# Design review: a minibinder against a thiamine pyrophosphate enzyme domain

Target, a thiamine pyrophosphate enzyme TPP-binding domain-containing protein from Actinomycetes: MRYEDAFRALLDAHADAAVVATCGHISRDLFGFDDRGGNLYLVGSMGMAGPVALGVSIQLPSTTVIAIDGDGSAAMNLSGAASVAGSGNRILHVVLDNGQHGSTGGQRVSPSGDLAAVARGLGYRTVLDITTEDGLAGIAGIARFPAFARIRVAPRSGPIGPRVSLAPRELRDRFAAHLRSDGHEMRGEGR

Starting binder, 65 residues: QIITVPAVFGIFLIGEDSENTKAALKELEKVSPELAEEAIEKFQDGDIEEALKVLAKLQEIEENQ

The site was largely helical. Binder helix 1 lay along a mostly nonpolar target surface running from M48 to L60 and reached across to target R172, F175 and L179. Binder I11, S18, N20 and T21 made hydrogen bonds with target Q59. The end of binder helix 3 met target R169 and R172, while helix 4 touched target V43, G44 and P168.

All structures and binding effects here were computed, not measured. Each variant was built on the baseline, the best design up to that point, and compared with it.

## 1. N20K

The N20K variant gained predicted affinity and became the baseline. In binder helix 2, N20 had rested against target I58 and hydrogen bonded to Q59. K20 lay against both and bonded to the backbone of I58. A longer side chain with a donor at its tip probably suited the exposed carbonyls near the end of this target helix.

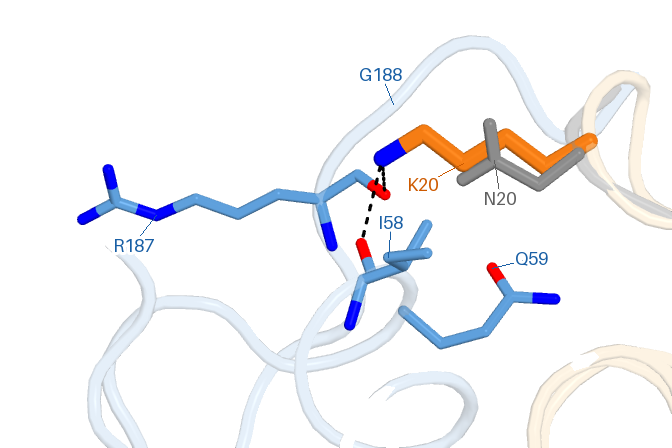
N20K near target I58 and Q59, with the old side chain gray, the new one orange and target residues blue. Throughout, dashed lines are the polar contacts of just the one model drawn; a bond that most other predictions lack is treated as absent in the text.

## 2. A7K

The predicted effect of A7K on binding was strongly negative. A7, in binder helix 1, had sat against target L54, whereas K7 met I58 in a shifted pose. Binder P6 lost target M48 and P51, and binder I11 lost target G55. A new salt bridge from binder D45 to target R169 did not compensate. The lysine was probably too large for this close approach between helices.

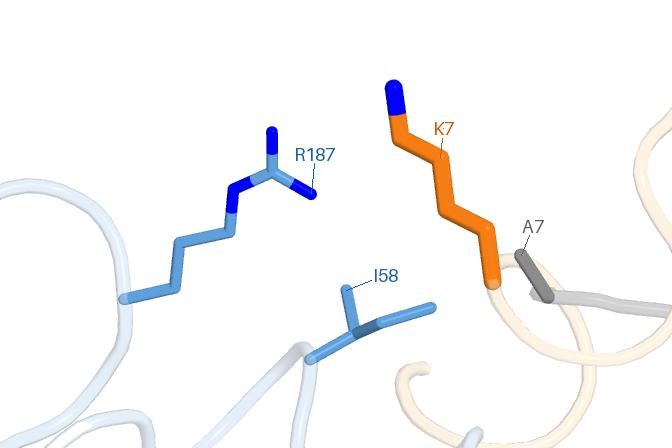
A7K near target I58 and R187, with the old binder overlaid on the new pose.

## 3. F9A+L13F+E49D+K53Q

Relative to the baseline, F9A+L13F+E49D+K53Q made the modelled interaction much weaker. In binder helix 1, A9 gave up the phenylalanine's contact with target V52, while F13 kept R172 and F175 and added L40. In helix 4, D49 bonded to the backbone of target V43 and G44, and Q53 lost a marginal contact with S45. Removing the ring at binder position 9 plausibly cost nonpolar burial, but no mutation was isolated.

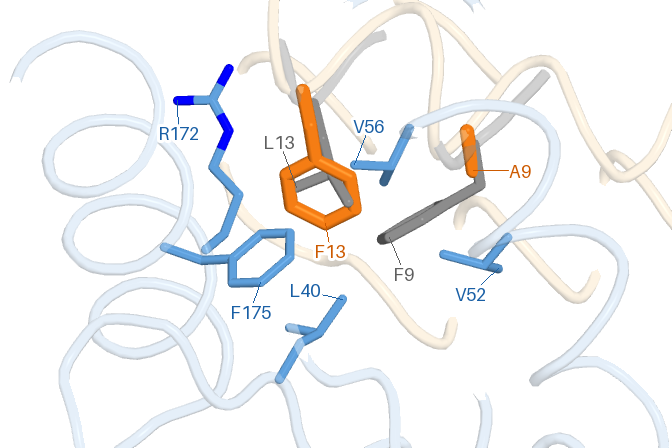
L13F and F9A among target L40, V52, V56, R172 and F175.

## 4. T4D

With T4D in place, the binder was predicted to bind more tightly, and the mutation was carried forward. T4, in the loop before binder helix 1, had only grazed target P51 and S83. D4 settled against both and hydrogen bonded to S83. A carboxylate is a good acceptor for a serine hydroxyl and may have helped anchor this end of the binder.

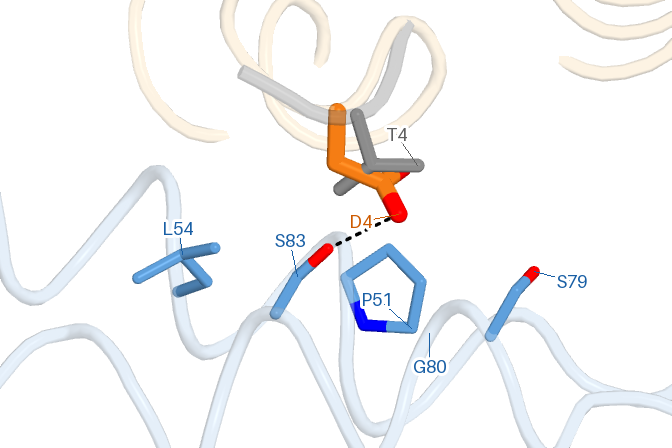
T4D beside target P51, L54, G80 and S83.

## 5. I14V

The I14V variant kept roughly the same predicted affinity and was not retained. In binder helix 1, V14 preserved the isoleucine's contacts with target V56, Q59 and L60, exchanged L179 for M186, and made a backbone hydrogen bond with R180. The smaller branched side chain apparently covered this mostly nonpolar patch about as well.

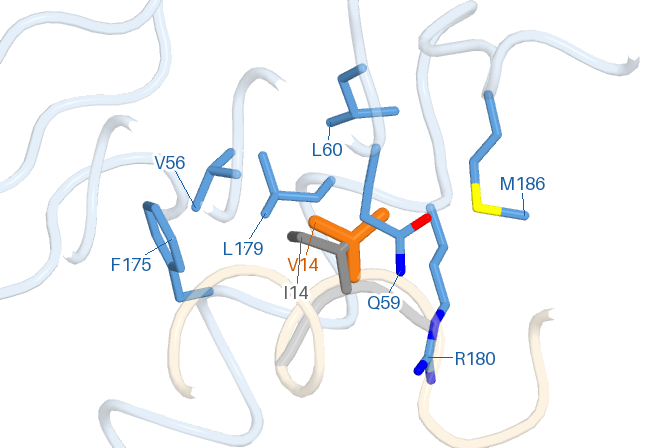
I14V among target V56, Q59, L60, L179, R180 and M186.

## 6. S18N

S18N had a negative effect on predicted binding. Both serine and asparagine, in the loop after binder helix 1, hydrogen bonded to target Q59, so the contacts did not explain the loss.

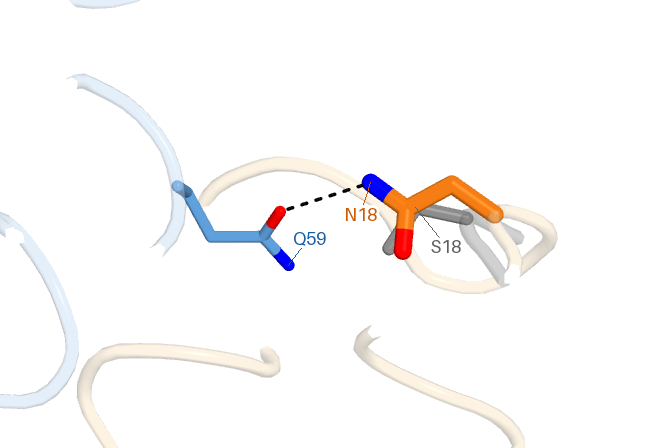
S18N next to target Q59.

## 7. A7L

Against the baseline, A7L weakened the computed interaction. L7 lost the alanine's contact with target L54 and only brushed I58, Q59 and R187. The pose moved, and binder D4 came away from target P51 and S83. Since both leucine and lysine displaced the binder, size seemed a likelier problem at position 7 than charge.

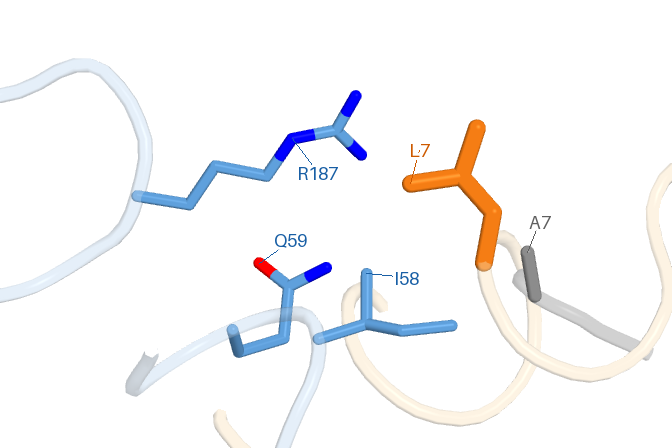
A7L near target I58, Q59 and R187, with the old binder overlaid on the new pose.

## 8. F9L+I11K+I14Y+S18P

Carrying F9L+I11K+I14Y+S18P, the binder was expected to bind far more loosely. L9 still touched target V52, and Y14 traded V56 for R180. Binder I11 had covered target G55, I58 and Q59, but K11 kept only a faint contact with Q59. P18, which has no hydrogen bond donor, lost Q59 altogether, and the shifted pose detached binder D4. Disruption around target Q59 was a plausible cause, though the mutations could not be separated.

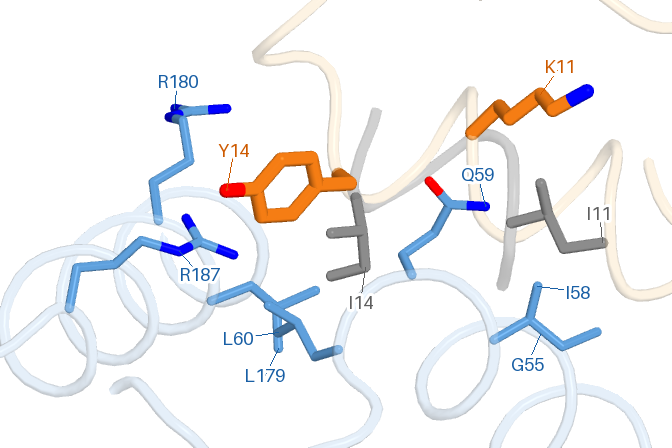
I14Y and I11K near target G55, I58, Q59, L60, L179 and R180.

## 9. D4Q+A7S+K20R+T21S

The D4Q+A7S+K20R+T21S variant gained predicted affinity and replaced the baseline. Q4 kept the hydrogen bond to target S83 and exchanged P51 for L54 and G80. S7, still small, stayed against target L54. In binder helix 2, R20 lost target I58 but touched Q59, while S21 gave up the threonine's bond to Q59. Binder Q44 gained a backbone hydrogen bond with target R169. With other contacts lost along helix 1, the improvement had no clear structural explanation.

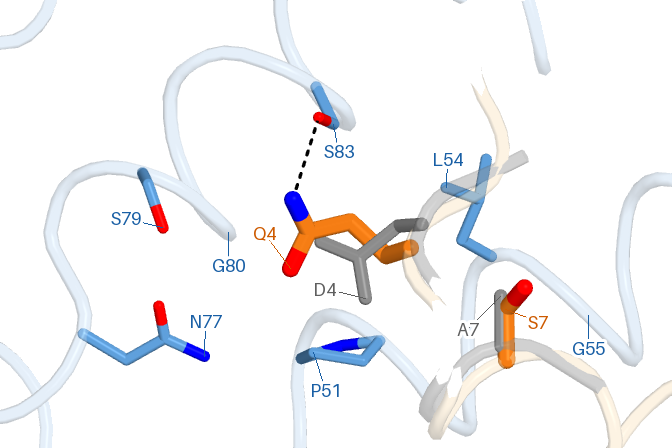
D4Q and A7S near target P51, L54, G80 and S83.

## 10. I14L

The predicted effect of I14L was about neutral, and isoleucine stayed. Binder L14 met the same target residues, Q59, L60 and L179. Together with I14V, this suggested that the patch accepted aliphatic side chains of several shapes.

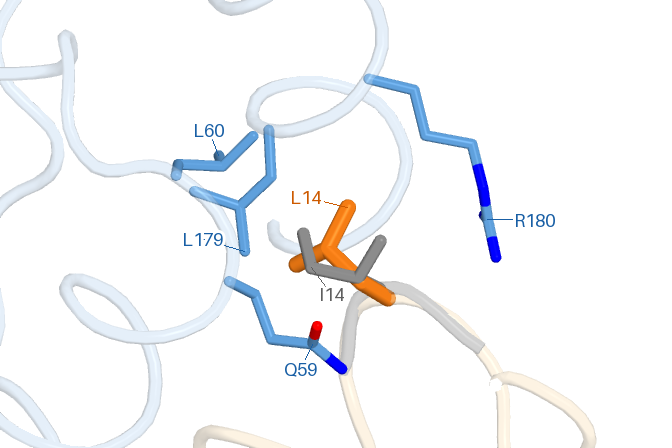
I14L among target Q59, L60, L179 and R180.

## 11. R20K+Q44S+E49K+A56D

R20K+Q44S+E49K+A56D left the modelled interaction about as strong as that of the baseline, which was kept. K20 restored the bond to the backbone of target I58, while S44 lost the backbone bond with R169. In binder helix 4, K49 held target V43 and G44 despite the charge reversal, and D56 made firmer contact with M48. Gains and losses may have cancelled, or each may have been minor.

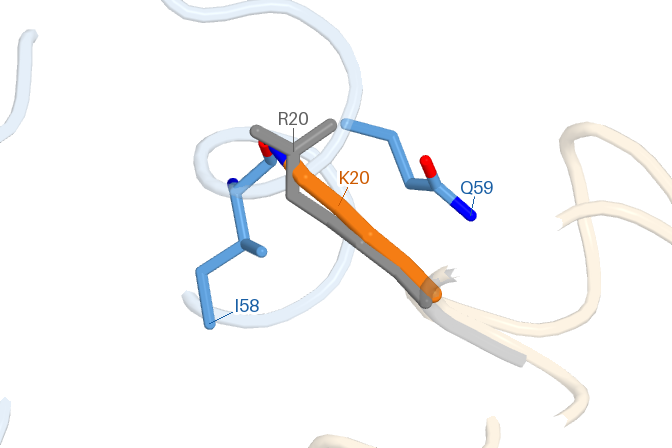
R20K beside target I58 and Q59.

## 12. Q4E+I11Q+R20Q+F43Q

With Q4E+I11Q+R20Q+F43Q, the binder was predicted to bind far more loosely. It could not be placed reliably on the target, so new contacts could not be read. Binder I11 had covered target G55 and Q59, and binder F43 had lain against target R172. Making both polar may have removed important packing, although the mutations at positions 4 and 20 could also have contributed.

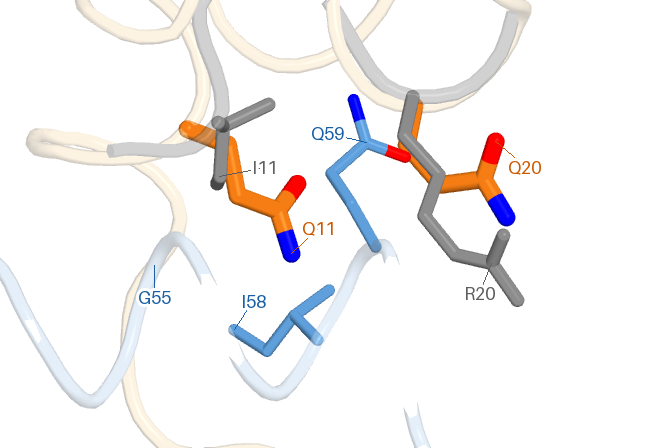
I11Q and R20Q near target G55, I58 and Q59, with the variant overlaid on the earlier design's pose.

## 13. Q4Y+I14V+F43Y+Q44E

The Q4Y+I14V+F43Y+Q44E variant lost much of its predicted affinity. Y4 bonded to target N77 in place of S83, and V14 exchanged L60 for V56 and F175. In binder helix 3, Y43 and E44 kept their backbone bonds with target R172 and R169, but the ring's contact with R172 disappeared. Binder I11 and S18 lost their hydrogen bonds with target Q59, and R20 lost contact with it. I14V alone had been neutral on an earlier baseline, making it a less likely cause.

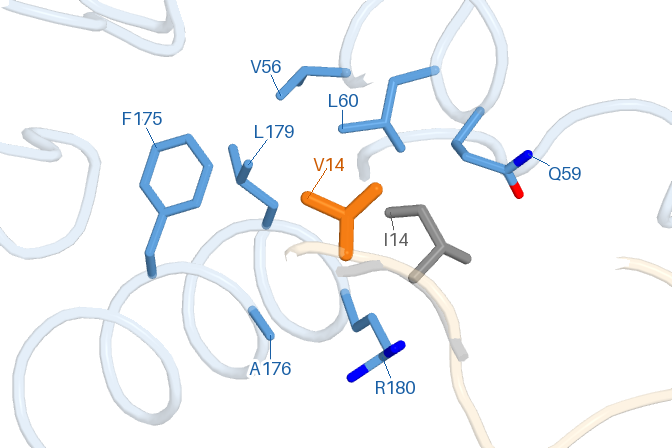
I14V among target V56, Q59, L60, F175 and L179.

## 14. Q4D+V8A+I40V+F43Y

The computed effect of Q4D+V8A+I40V+F43Y was strongly negative. D4 held none of the glutamine's contacts with target L54, G80 and S83, and Y43 kept only the backbone bond with R172. Binder positions 8 and 40 had no stable contact with the target before or after. Shrinking them may have loosened the binder's own packing, which the interface contacts could not confirm.

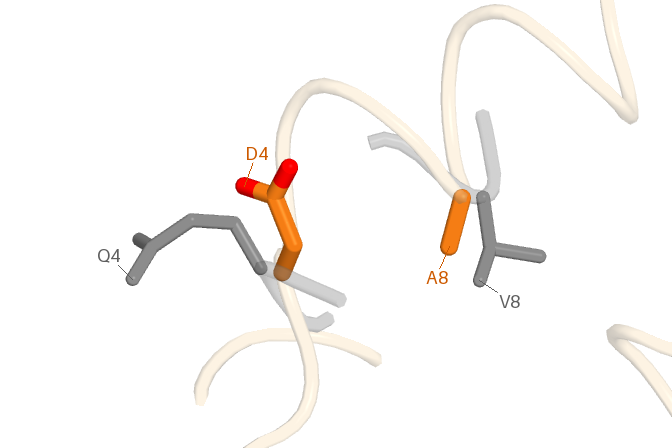
Q4D and V8A, with the old binder overlaid on the new pose and no target residue close enough to draw.

## 15. S21E+F43Q+D45A+K53I

Compared with the baseline, S21E+F43Q+D45A+K53I made the predicted interaction much weaker. E21 and I53 remained marginal, near target Q59 and S45 respectively. Q43 and A45 kept their backbone bonds, but the aromatic contact with target R172 and the negative charge near R169 were gone. Binder S18 also lost its bond to target Q59. Backbone bonds alone were apparently not enough to preserve this interface.

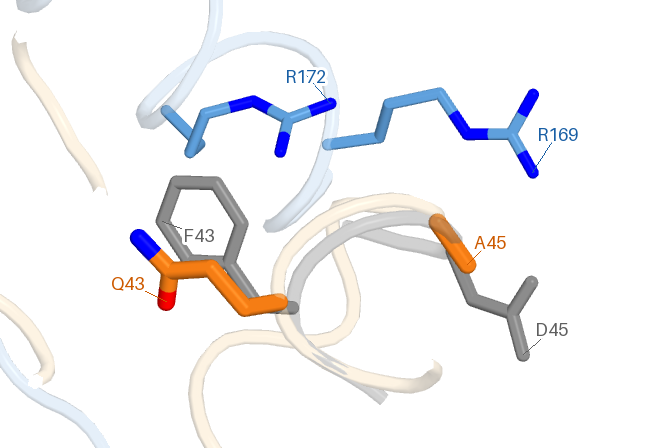
F43Q and D45A beside target R169 and R172.

## 16. Q4S+S7L+D45W+I48Y

Once it carried Q4S+S7L+D45W+I48Y, the binder was expected to bind much more loosely. S4 lost contact with the target, and L7 left target L54 for a backbone bond with Q59. W45 lost the bond with target R169 and merely skimmed P168, while Y48 moved from P168 to L42 and V52. The pose changed, pulling binder P6 off target M48 and binder I11 off target G55. This matched the earlier displacement by bulk at position 7, though the new aromatics may have shared the blame.

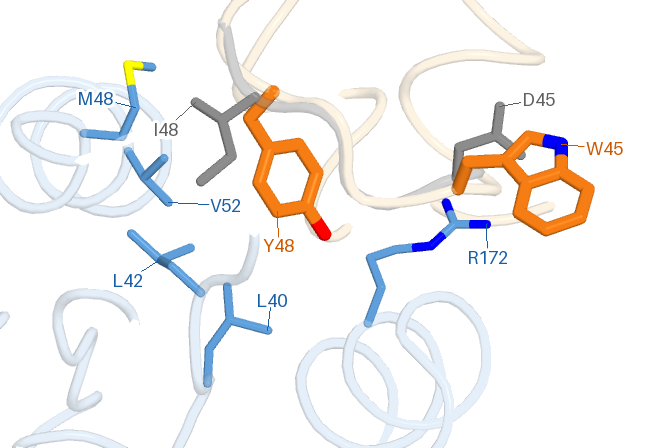
I48Y and D45W near target L42, M48, V52 and R172, with the old binder overlaid on the new pose.

## 17. Q4D+I14V+F43Y+E63N

The Q4D+I14V+F43Y+E63N variant gained predicted affinity and became the baseline. D4 lay against target P51 and S83 without the glutamine's hydrogen bond, and V14 traded L179 for V56. Y43 kept both the packing and the backbone bond with target R172, unlike in variants 13 and 14. Position 63, in binder helix 4, stayed off the interface. Q4D, I14V and F43Y had each appeared in much weaker combinations, so context seemed to matter, and no single mutation could be credited.

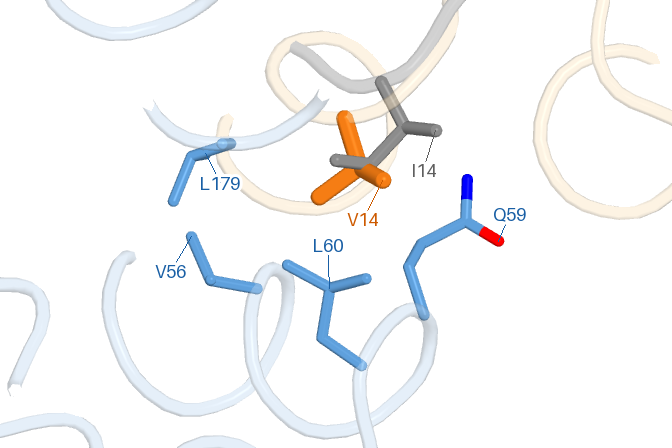
I14V among target V56, Q59, L60 and L179.

## 18. L13H+Q44M+K53L+A56D

L13H+Q44M+K53L+A56D had a strongly negative effect on predicted binding, and no dependable placement emerged. Binder L13 had rested against target R172 and F175, where a more polar histidine may have fitted poorly. Binder Q44 had made a backbone bond with target R169, while positions 53 and 56 had been peripheral. The individual effects remained unresolved.

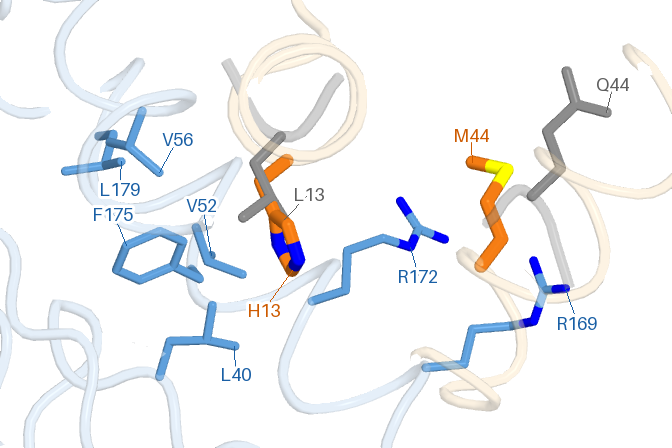
L13H and Q44M near target V52, R169, R172 and F175.

## The resulting design

The best design was variant 17: QIIDVPSVFGIFLVGEDSERSKAALKELEKVSPELAEEAIEKYQDGDIEEALKVLAKLQEIENNQ

It differed from the start by T4D+A7S+I14V+N20R+T21S+F43Y+E63N. Its predicted binding was far better, and its interface was modelled with confidence.

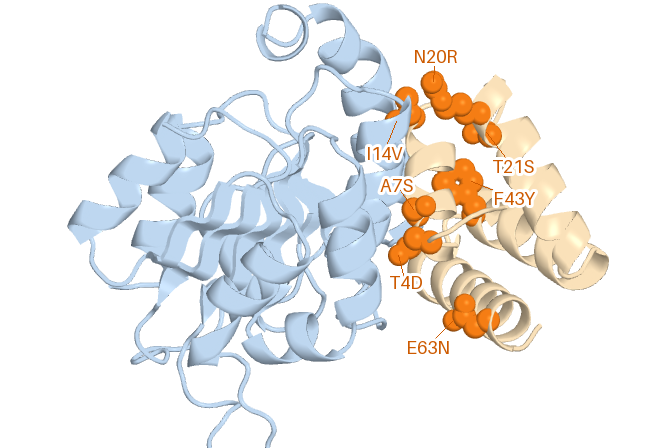
The final complex, with the target pale blue, the binder pale orange and side chains that differ from the start as orange spheres.

## What the predictions favored

Binder helix 1 carried the nonpolar interface. The better designs kept P6 against target M48, F9 against V52, I11 over G55 and Q59, and L13 against R172 and F175. Binder position 7 favored a small residue, alanine or serine, beside target L54. Position 14 accepted isoleucine, valine or leucine near target L60.

Around this surface, the predictions favored aspartate or glutamine at binder position 4 near target S83, serine at 18 bonded to target Q59, and lysine or arginine at 20 near target I58 and Q59. They also favored phenylalanine or tyrosine at binder position 43, packed against target R172, with the following backbone bonded to target R169.

The clearest things to avoid were bulk at binder position 7 and asparagine at 18. On weaker evidence from combined mutations, the predictions also disfavored polar replacements at 11 or 13, loss of the ring at 9 or 43, replacement of D45, and smaller side chains at 8 and 40.